User: The target is a nucleotidyltransferase domain-containing protein from a bacterium, and the binder is a nanobody. Both chains are numbered sequentially from their first residue.
Target sequence: MKAHLPAYPLYGPELPASIADLVRLGVFLSDPDRVLLFGSQARGSAAPWSDWDLAFVGIRDRGGFTRLRIDVEEEPITLRDVDLVPFEEAGAGLQEEILRDGVVLYEK
Starting nanobody, the first parent: QVQLQESGGGSVQAGGSLTLSCAASGYISDKAWIGWFRQAPGKENEGVAAIVIEDGGATYADSVKGRFTISRDNAKDTVYLRMNSLKPEDTAIYYCASLSISSSSAIIKSYWGQGTQVTVSS

Predicted starting complex, target first:
């Protein structure tokens, strides 16, 4: 078996392969405590064009996370937007939403 | 169109050092990551270290922090993995990879080298 990203175990709902790969890459690059899915995809109410909202909690490699976030934002041709949220930097209202609706995808 | 060639593998005693090189040819975006991954017999592929071409930012797996250092040359044609204080558990085939984000149907594009064997004897 060669040429694949590390296969970190993921929990929660089944994700599109591209989103699962992005979560695994984000885990490798940013070394977080947890990654949570939130927003409409977590609530099960998403339309086909809905964003994928991913919260990263306890990020240990901020440079890796920041670069990943920039790389994602600079790819404007994506049919669906992906939002990478550093939990500790989010405002209190967004933090409450993430804790209320969030589904754990990854935990160290 | 991107080709990666690893070199520098070999056998050493525990506690020894090796430096791996990854020579890149073809176009690699300044925003790409170049990373080292390893696969030991009977184990899954594991990320080791990665460096961003544009600014040299580096990340490391917990198992190698403090022992391994990733770096690049000034021309950004070659990425190095300096491995110190080697342990038998570091025995693996080491692969160099170029990783980038794409907005098409595949979020991650990757190009992989052929691998170089590192063997650490106790």
């Amino acid at each position: 078996m060669k040429a694949h990203l590390p296969a970190y175990p993921l929990y929660g709902p089944e994700l599109p392969a591209s989103i699962a790969d992005l979560v695994r890459l984000g885990v490798f690059l940013s070394d977080p405590d947890r990654v949570l899915l939130f927003g409409s995809q977590a609530r099960g109410s998403a339309a086909p064009w809905s964003d994928w909202d991913l919260a990263f909690v306890g990020i240990r490699d901020r440079g890796g996370f920041t670069r990943l976030r920039i790389d994602v934002e600079e790819e404007p041709i994506t049919l669906r937007d992906v939002d990478l949220v550093p939990f500790e930097e989010a405002g209190a209202g967004l933090q409450e939403e993430i804790l209320r609706d969030g589904v754990v995808l990854y935990e160290k | 169109q991107v080709q990666l060639q690893e070199s520098g593998g070999g056998s050493v005693q525990a506690g020894g050092s090796l430096t791996l090189s990854c020579a890149a040819s073809g176009y690699i975006s300044d925003k790409a990551w170049i990373g080292w991954f390893r696969q030991a017999p009977g184990k899954e592929n594991e990320g080791v270290a990665a460096i961003v071409i544009e600014d040299g930012g580096a990340t490391y797996a917990d198992s190698v922090k403090g022992r391994f250092t990733i770096s690049r040359d000034n021309a950004k044609d070659t990425v190095y993995l300096r491995m110190n204080s080697l342990k038998p558990e570091d025995t693996a085939i080491y692969y160099c990879a170029s990783l980038s984000i794409s907005s098409s149907s595949a979020i991650i594009k990757s190009y992989w080298g052929q691998g170089t064997q590192v063997t650490v004897s106790s």
The binding effects discussed here, like the structures behind them, are computed predictions; none has been measured. The first candidate carries W33F, in CDR1. Estimate whether the change improves, impairs or maintains binding.

Expert: It likely improves binding, by a plain margin in the predictions. In the parent, W33 lies against L29, G64 and R67 of the target. F33 keeps L29 and R67 and reaches L68 in place of G64. Elsewhere, binder S103 loses a hydrogen bond to E75 and I108 loses its contact with L5, so the gain isn't a matter of more contacts. A plausible reading is that the smaller aromatic ring suits this greasy patch while taking less room. W33F is carried forward.

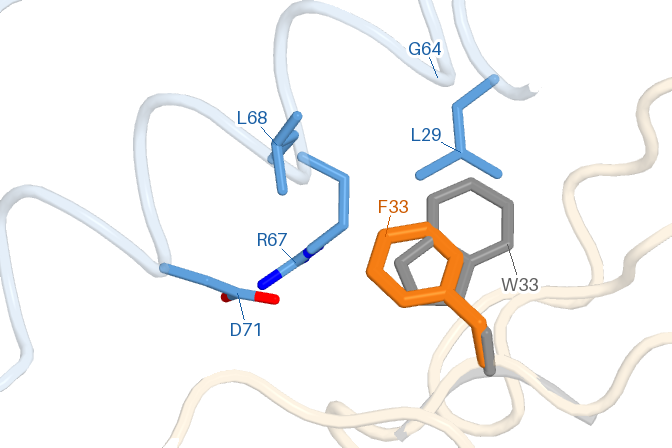
W33F, with the old tryptophan in gray, the new phenylalanine in orange, and target residues L29, G64, R67, L68 and D71 in blue. Only one of the repeated predictions is pictured each time, with dashes for its possible hydrogen bonds; a bond that most other predictions lack is treated as absent in the text.

User: Next, S102A in CDR3, built on the F33 parent. Determine whether binding rises after this change.

Expert: No, it falls in the predictions, though not drastically. S102 makes only light contact with target residues E75 and L79, and A102 holds no steady contact at all. Further away, N45 stops packing against H4 and I107 loses L22. Alanine can't form the polar interactions a serine hydroxyl can, which may contribute, but such a slight contact doesn't fully explain the drop. The parent keeps S102.

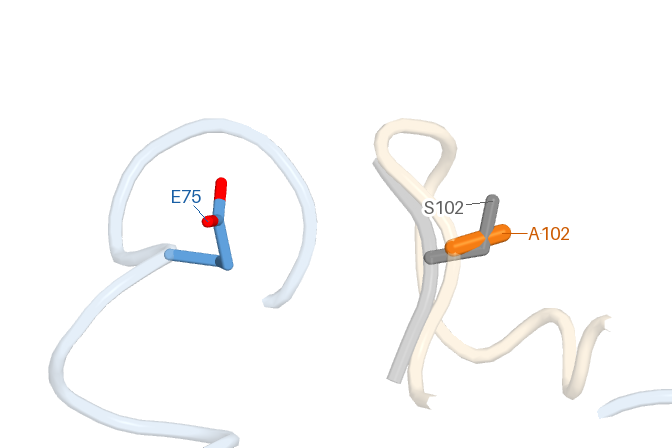
S102A in CDR3, beside target residue E75.

User: Staying in CDR3, the third candidate has I108A. Does it leave the binder's affinity intact?

Expert: No, predicted affinity drops, and by a large margin. I108 sits against D21 and L25 of the target. With alanine there, the model can no longer place the residue reliably. The likely reason is size: alanine has too little hydrophobic surface to replace what isoleucine buries beside L25. I108 stays in the parent.

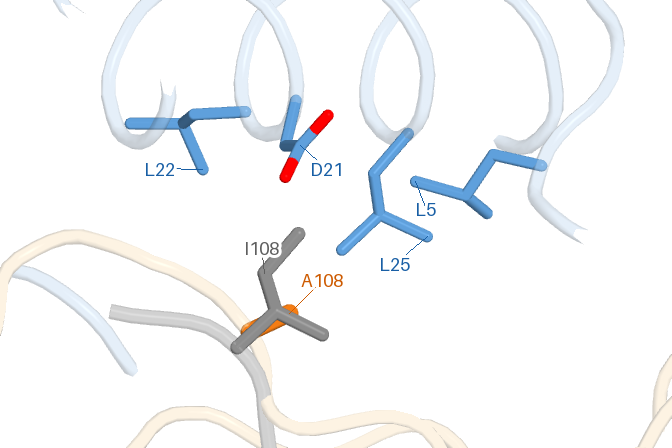
I108A in CDR3, near target residues L5, D21, L22 and L25.

User: The fourth candidate makes two changes in the same loop, S104G and A106G. Estimate their joint effect on binding.

Expert: Together they likely improve it, again by a plain margin. Neither original side chain does much: S104 grazes target residue T78, A106 grazes S18, and both glycines lack steady contacts. The gains appear elsewhere, with T59 now packing on D61 and I108 on L5. Glycine gives a loop more freedom, so the loop may settle better against the target, but that is an inference, and the pair doesn't show which glycine matters. Both join F33 in the parent.

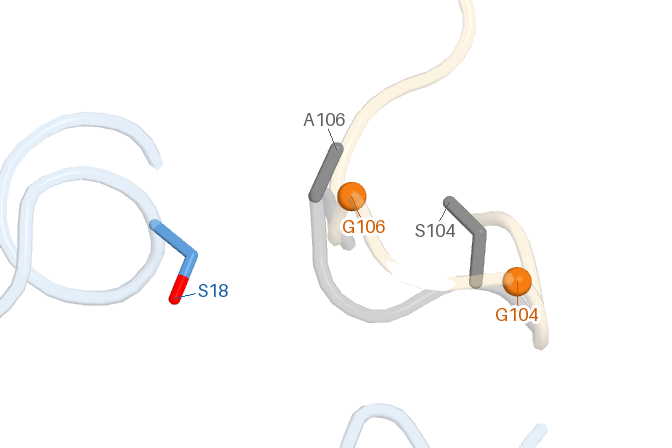
S104G and A106G in CDR3, near target residue S18.

User: With G104 and G106 in place, a candidate combines S102A with I108L. Determine whether binding rises.

Expert: No, it falls a long way in the predictions. I108 packs on L5, D21 and L25 in this parent, whereas L108 keeps only L25. A102 lightly touches T78. Other contacts go too: F33 loses L68, I101 loses V72 and I107 loses L22. Leucine is as greasy as isoleucine but branches differently, so shape may matter at 108. The two changes came together, however, so the blame can't be divided. Neither is kept.

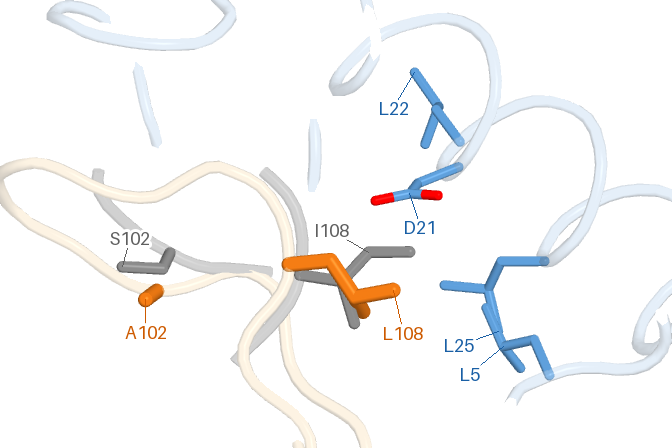
S102A with I108L, near target residues L5, D21, L22 and L25.

User: Now CDR2, with A50D. Does this change leave affinity intact?

Expert: No, modelled affinity drops sharply. A50 is a small residue resting against F28 of the target. The model finds no dependable position for D50. Burying a negative charge beside a phenylalanine is costly, and nothing in the contacts suggests a partner to offset it, which probably accounts for the loss. The parent keeps A50.

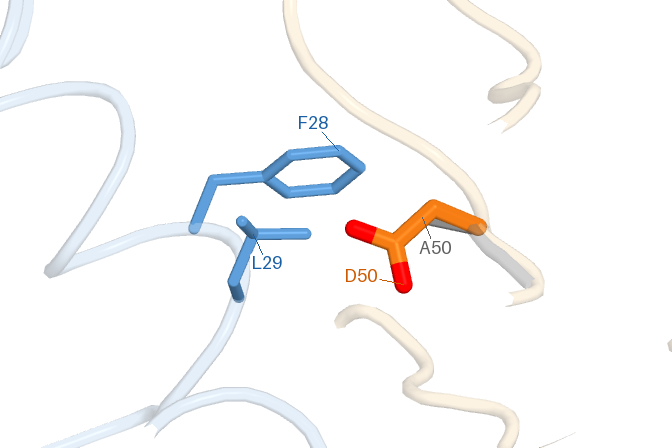
A50D in CDR2, laid onto the parent's pose near target residues F28 and L29.

User: Two positions along in CDR2 is V52F. Estimate whether it improves, impairs or maintains binding.

Expert: It likely improves binding, by a plain margin in the predictions. V52 touches only R67 of the target, while F52 covers L29, G64 and R67. The interface also adjusts: F33 moves onto L25 and gives up R67 and L68, F37 loses L5, E44 packs on A7, and N45 forms a backbone-to-backbone hydrogen bond with A7. The larger, flat, hydrophobic ring probably helps by covering more of the surface around L29. F52 enters the parent, alongside F33, G104 and G106.

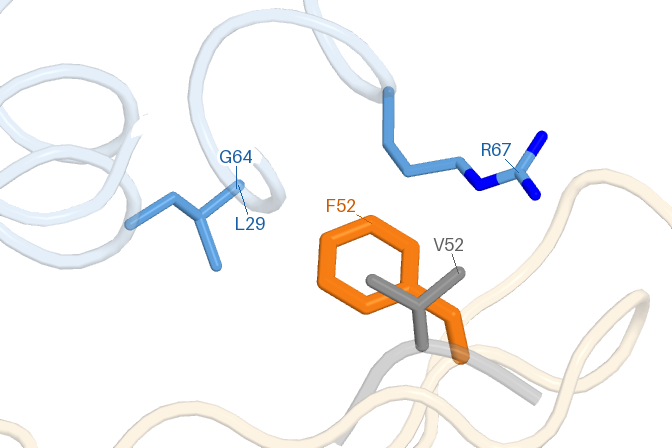
V52F in CDR2, against target residues L29, G64 and R67.

User: Back at position 102, on the F52 parent, the candidate is S102D. Determine whether binding rises.

Expert: No, it stays flat in the predictions. S102 brushes E75 and T78 of the target, and D102 has no steady contact. Aspartate and E75 are both negatively charged, so no attraction between them would be expected; equally, little was there to lose. S102 remains.

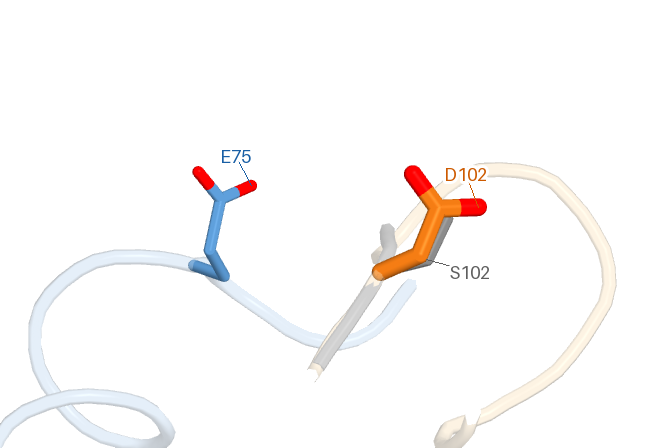
S102D in CDR3, beside target residue E75.

User: Its neighbour is next: S103F. Does affinity stay intact?

Expert: Yes, affinity is intact as far as the model can tell. S103 makes two hydrogen bonds to target residue E75, one through its backbone, and packs on I77. F103 keeps the backbone bond, loses the other, and packs on E75, T78 and V82. The likeliest account is an even trade, with hydrophobic contact making up for lost polar contact. With no gain predicted, S103 stays.

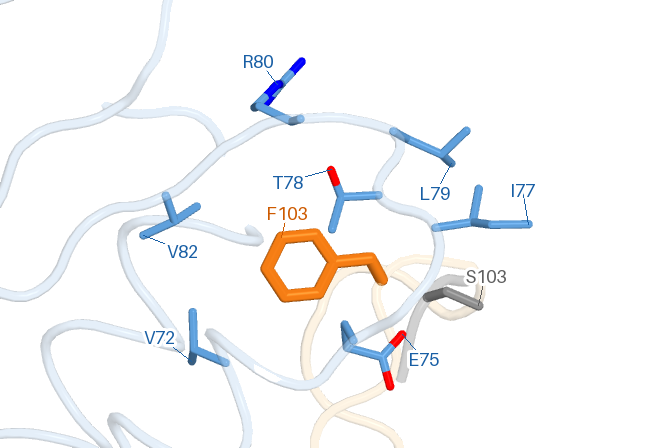
S103F in CDR3, among target residues including E75, I77, T78 and V82.

User: Position 50 again, this time with bulk instead of charge: A50Y. Estimate its effect.

Expert: It likely impairs binding, and severely. Y50 still packs on F28 of the target and even adds L29, but the whole pose shifts. F52 loses L29 and G64, and F33 trades L25 for R67. N45 gains a side-chain hydrogen bond to the backbone of H4, and Y95 gains contact with A3, yet neither rescues the prediction. Tyrosine is probably too large for a place that alanine fills, pushing its neighbours out of position. A50 stays.

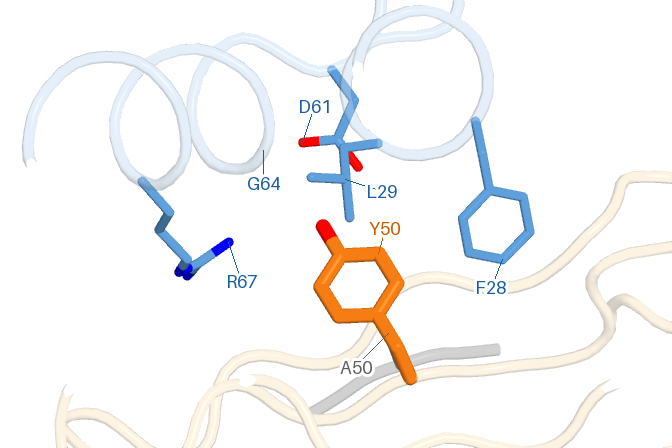
A50Y in CDR2, near target residues F28, L29, D61, G64 and R67.

User: S102K puts a positive charge where S102D put a negative one. Determine whether binding rises.

Expert: No, it stays flat in the predictions. A lysine could in principle attract E75 of the target, but K102 settles into no steady contact. Nearby, G104 gains backbone-to-backbone hydrogen bonds with V72 and D81, while I101 loses E75 and I107 loses S18. These gains and losses may roughly cancel. The parent is unchanged.

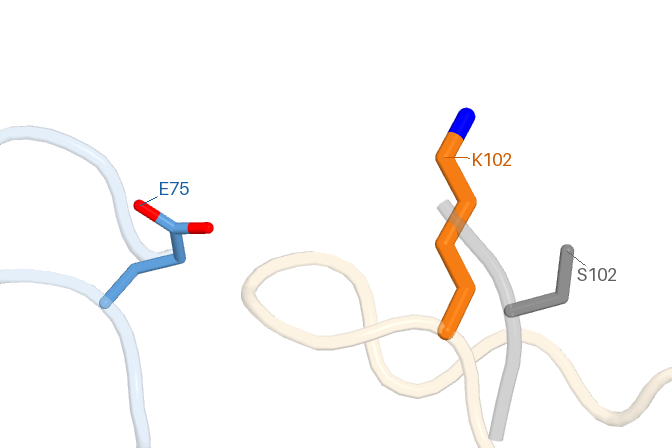
S102K in CDR3, beside target residue E75.

User: Returning to CDR1, F33L swaps the aromatic ring for a branched chain. Does that leave affinity intact?

Expert: Yes, affinity is predicted to hold. F33 packs on L25 and L29 of the target; L33 keeps L29 only, while T59 picks up F28. Leucine is also hydrophobic and of moderate size, which probably matters more here than having a ring. F33 stays, as the swap brings no predicted gain.

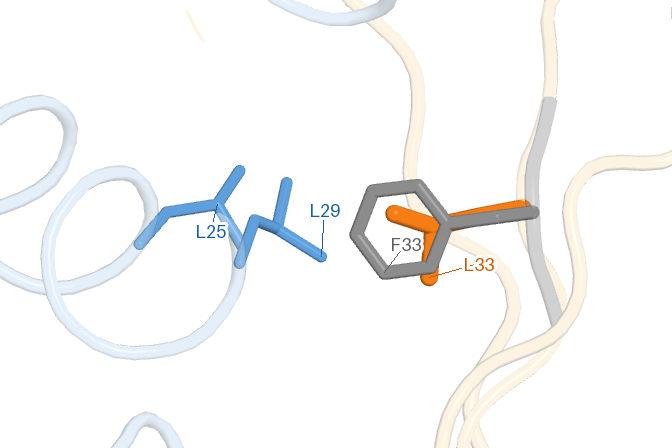
F33L in CDR1, against target residues L25 and L29.

User: I101W enlarges a hydrophobic residue in CDR3. Estimate what it does to binding.

Expert: It likely maintains binding. I101 packs on L68, D71, V72 and E75 of the target. W101 holds V72, adds L22 and V82, and forms hydrogen bonds to D71, through its backbone, and to D81. Against that, K31 loses its salt bridge with E74, and F52 loses L29. The new contacts seem to be offset by those given up around them. I101 is retained.

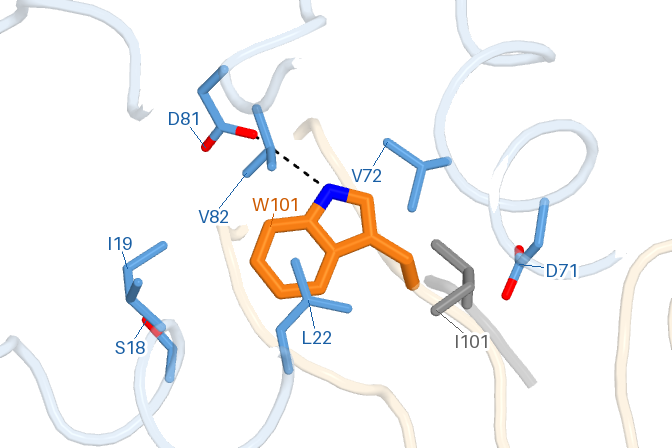
I101W in CDR3, near target residues including L22, D71, V72, D81 and V82.

User: Another CDR3 pair: G106S with I108W. Determine whether binding rises.

Expert: No, it falls far in the predictions. I108 packs on D21 and L25 of the target; W108 keeps D21, gains L5 and loses L25. S106 has no steady contact. F33 also loses L25, F52 loses G64 and I101 loses L68. Tryptophan may be too bulky for the space beside L25, though G106S could share the blame, since the pair isn't separated. G106 and I108 both stay.

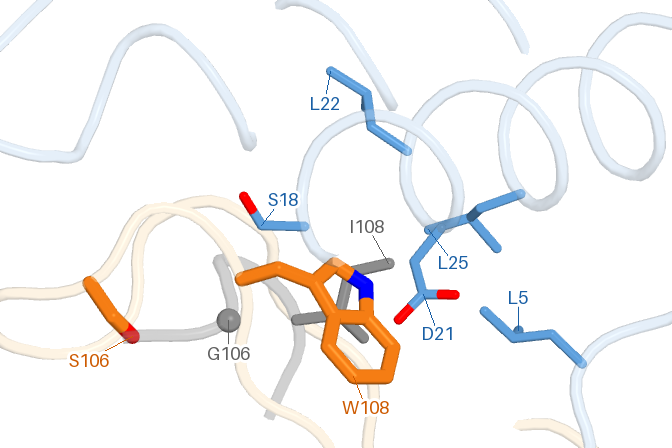
G106S with I108W, near target residues L5, S18, D21, L22 and L25.

User: Next, K31H in CDR1 together with I101R in CDR3. Does affinity survive?

Expert: No, affinity drops heavily in the predictions. K31 packs on D71 of the target and forms a salt bridge with E74, while I101 packs on L68, D71, V72 and E75. Neither H31 nor R101 can be placed reliably. Histidine is a weaker base than lysine, and arginine puts a charge where a greasy side chain touched L68 and V72; either could do the damage, and this candidate can't say which. Both changes are dropped.

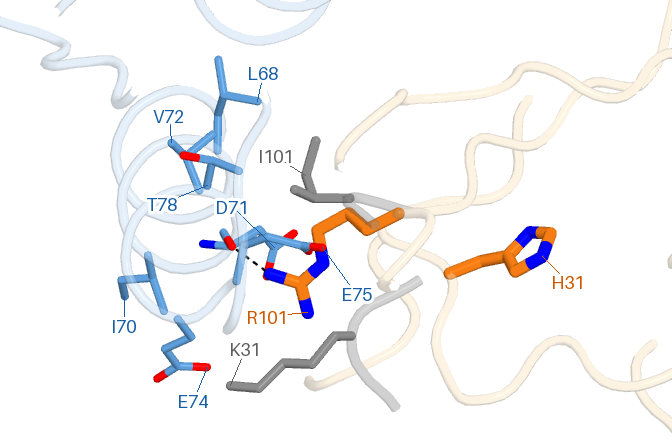
K31H with I101R, near target residues including L68, D71, V72, E74 and E75.

User: The last candidate is D30K, which reverses a charge in CDR1. Estimate its effect.

Expert: It likely maintains binding. Neither D30 nor K30 has a steady contact with the target, so the side chain probably sits too far out for its charge to count for much. D30 stays.

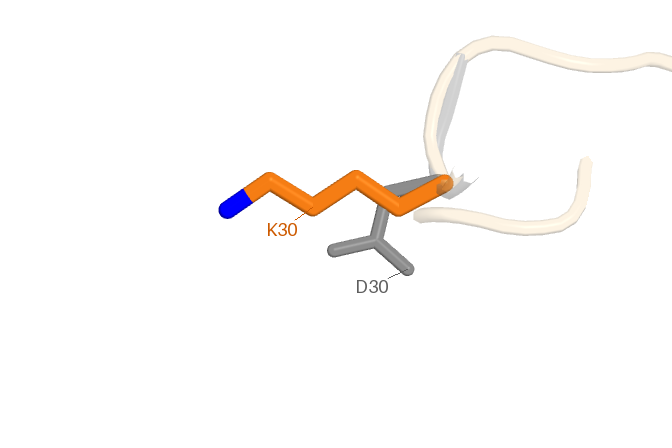
D30K in CDR1, with no target residue close enough to be drawn.

User: Which design is the best at the end, and how does it compare with the start?

Expert: It is the parent that has stood since V52F, carrying W33F, V52F, S104G and A106G. It is predicted to bind far better than the starting nanobody, and its modelled interface is confident.
Final nanobody: QVQLQESGGGSVQAGGSLTLSCAASGYISDKAFIGWFRQAPGKENEGVAAIFIEDGGATYADSVKGRFTISRDNAKDTVYLRMNSLKPEDTAIYYCASLSISSGSGIIKSYWGQGTQVTVSS

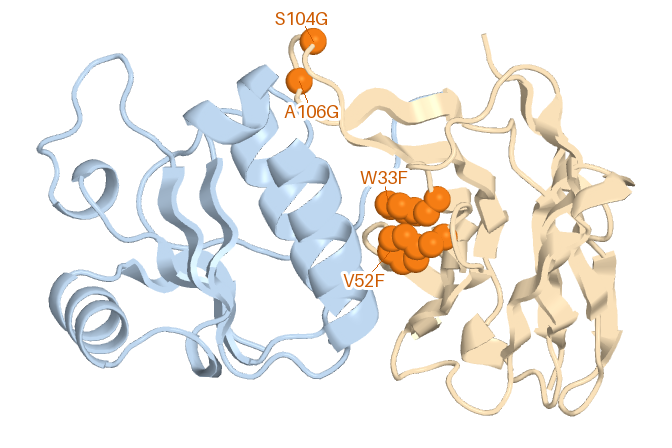
The whole final complex, with the target in pale blue, the nanobody in pale orange, and the side chains changed from the start as orange spheres.

User: What, then, does this target want from a binder?

Expert: The predictions favor a hydrophobic core with charged contacts around it. At 33, a mid-sized hydrophobic residue serves the patch around L25 and L29: phenylalanine is predicted to beat tryptophan, and leucine to match phenylalanine. At 52, phenylalanine is favored over valine, as it spreads across L29, G64 and R67.

Position 50, against F28, should stay small and uncharged; aspartate and tyrosine are both predicted to be very costly. Position 108 favors isoleucine beside D21 and L25. Alanine alone fails badly there in the model, and leucine and tryptophan do so too, each alongside a second change. At 101, isoleucine or tryptophan suits the surface around V72, while arginine is suspect, though tested only with K31H.

Around this core, K31 pairs with E74, D55 with R67 and D62 with K108. Keeping those charges matched is sensible, but no change isolates their worth. At 103, a backbone hydrogen bond to E75 persists with either serine or phenylalanine.

The glycines at 104 and 106 are favored as a pair. Position 102 is less settled: alanine was predicted to be worse in an earlier parent, while aspartate and lysine were neutral in a later one. Position 30 appears free to vary. Above all, avoid charge or bulk at 50, and avoid trimming 108.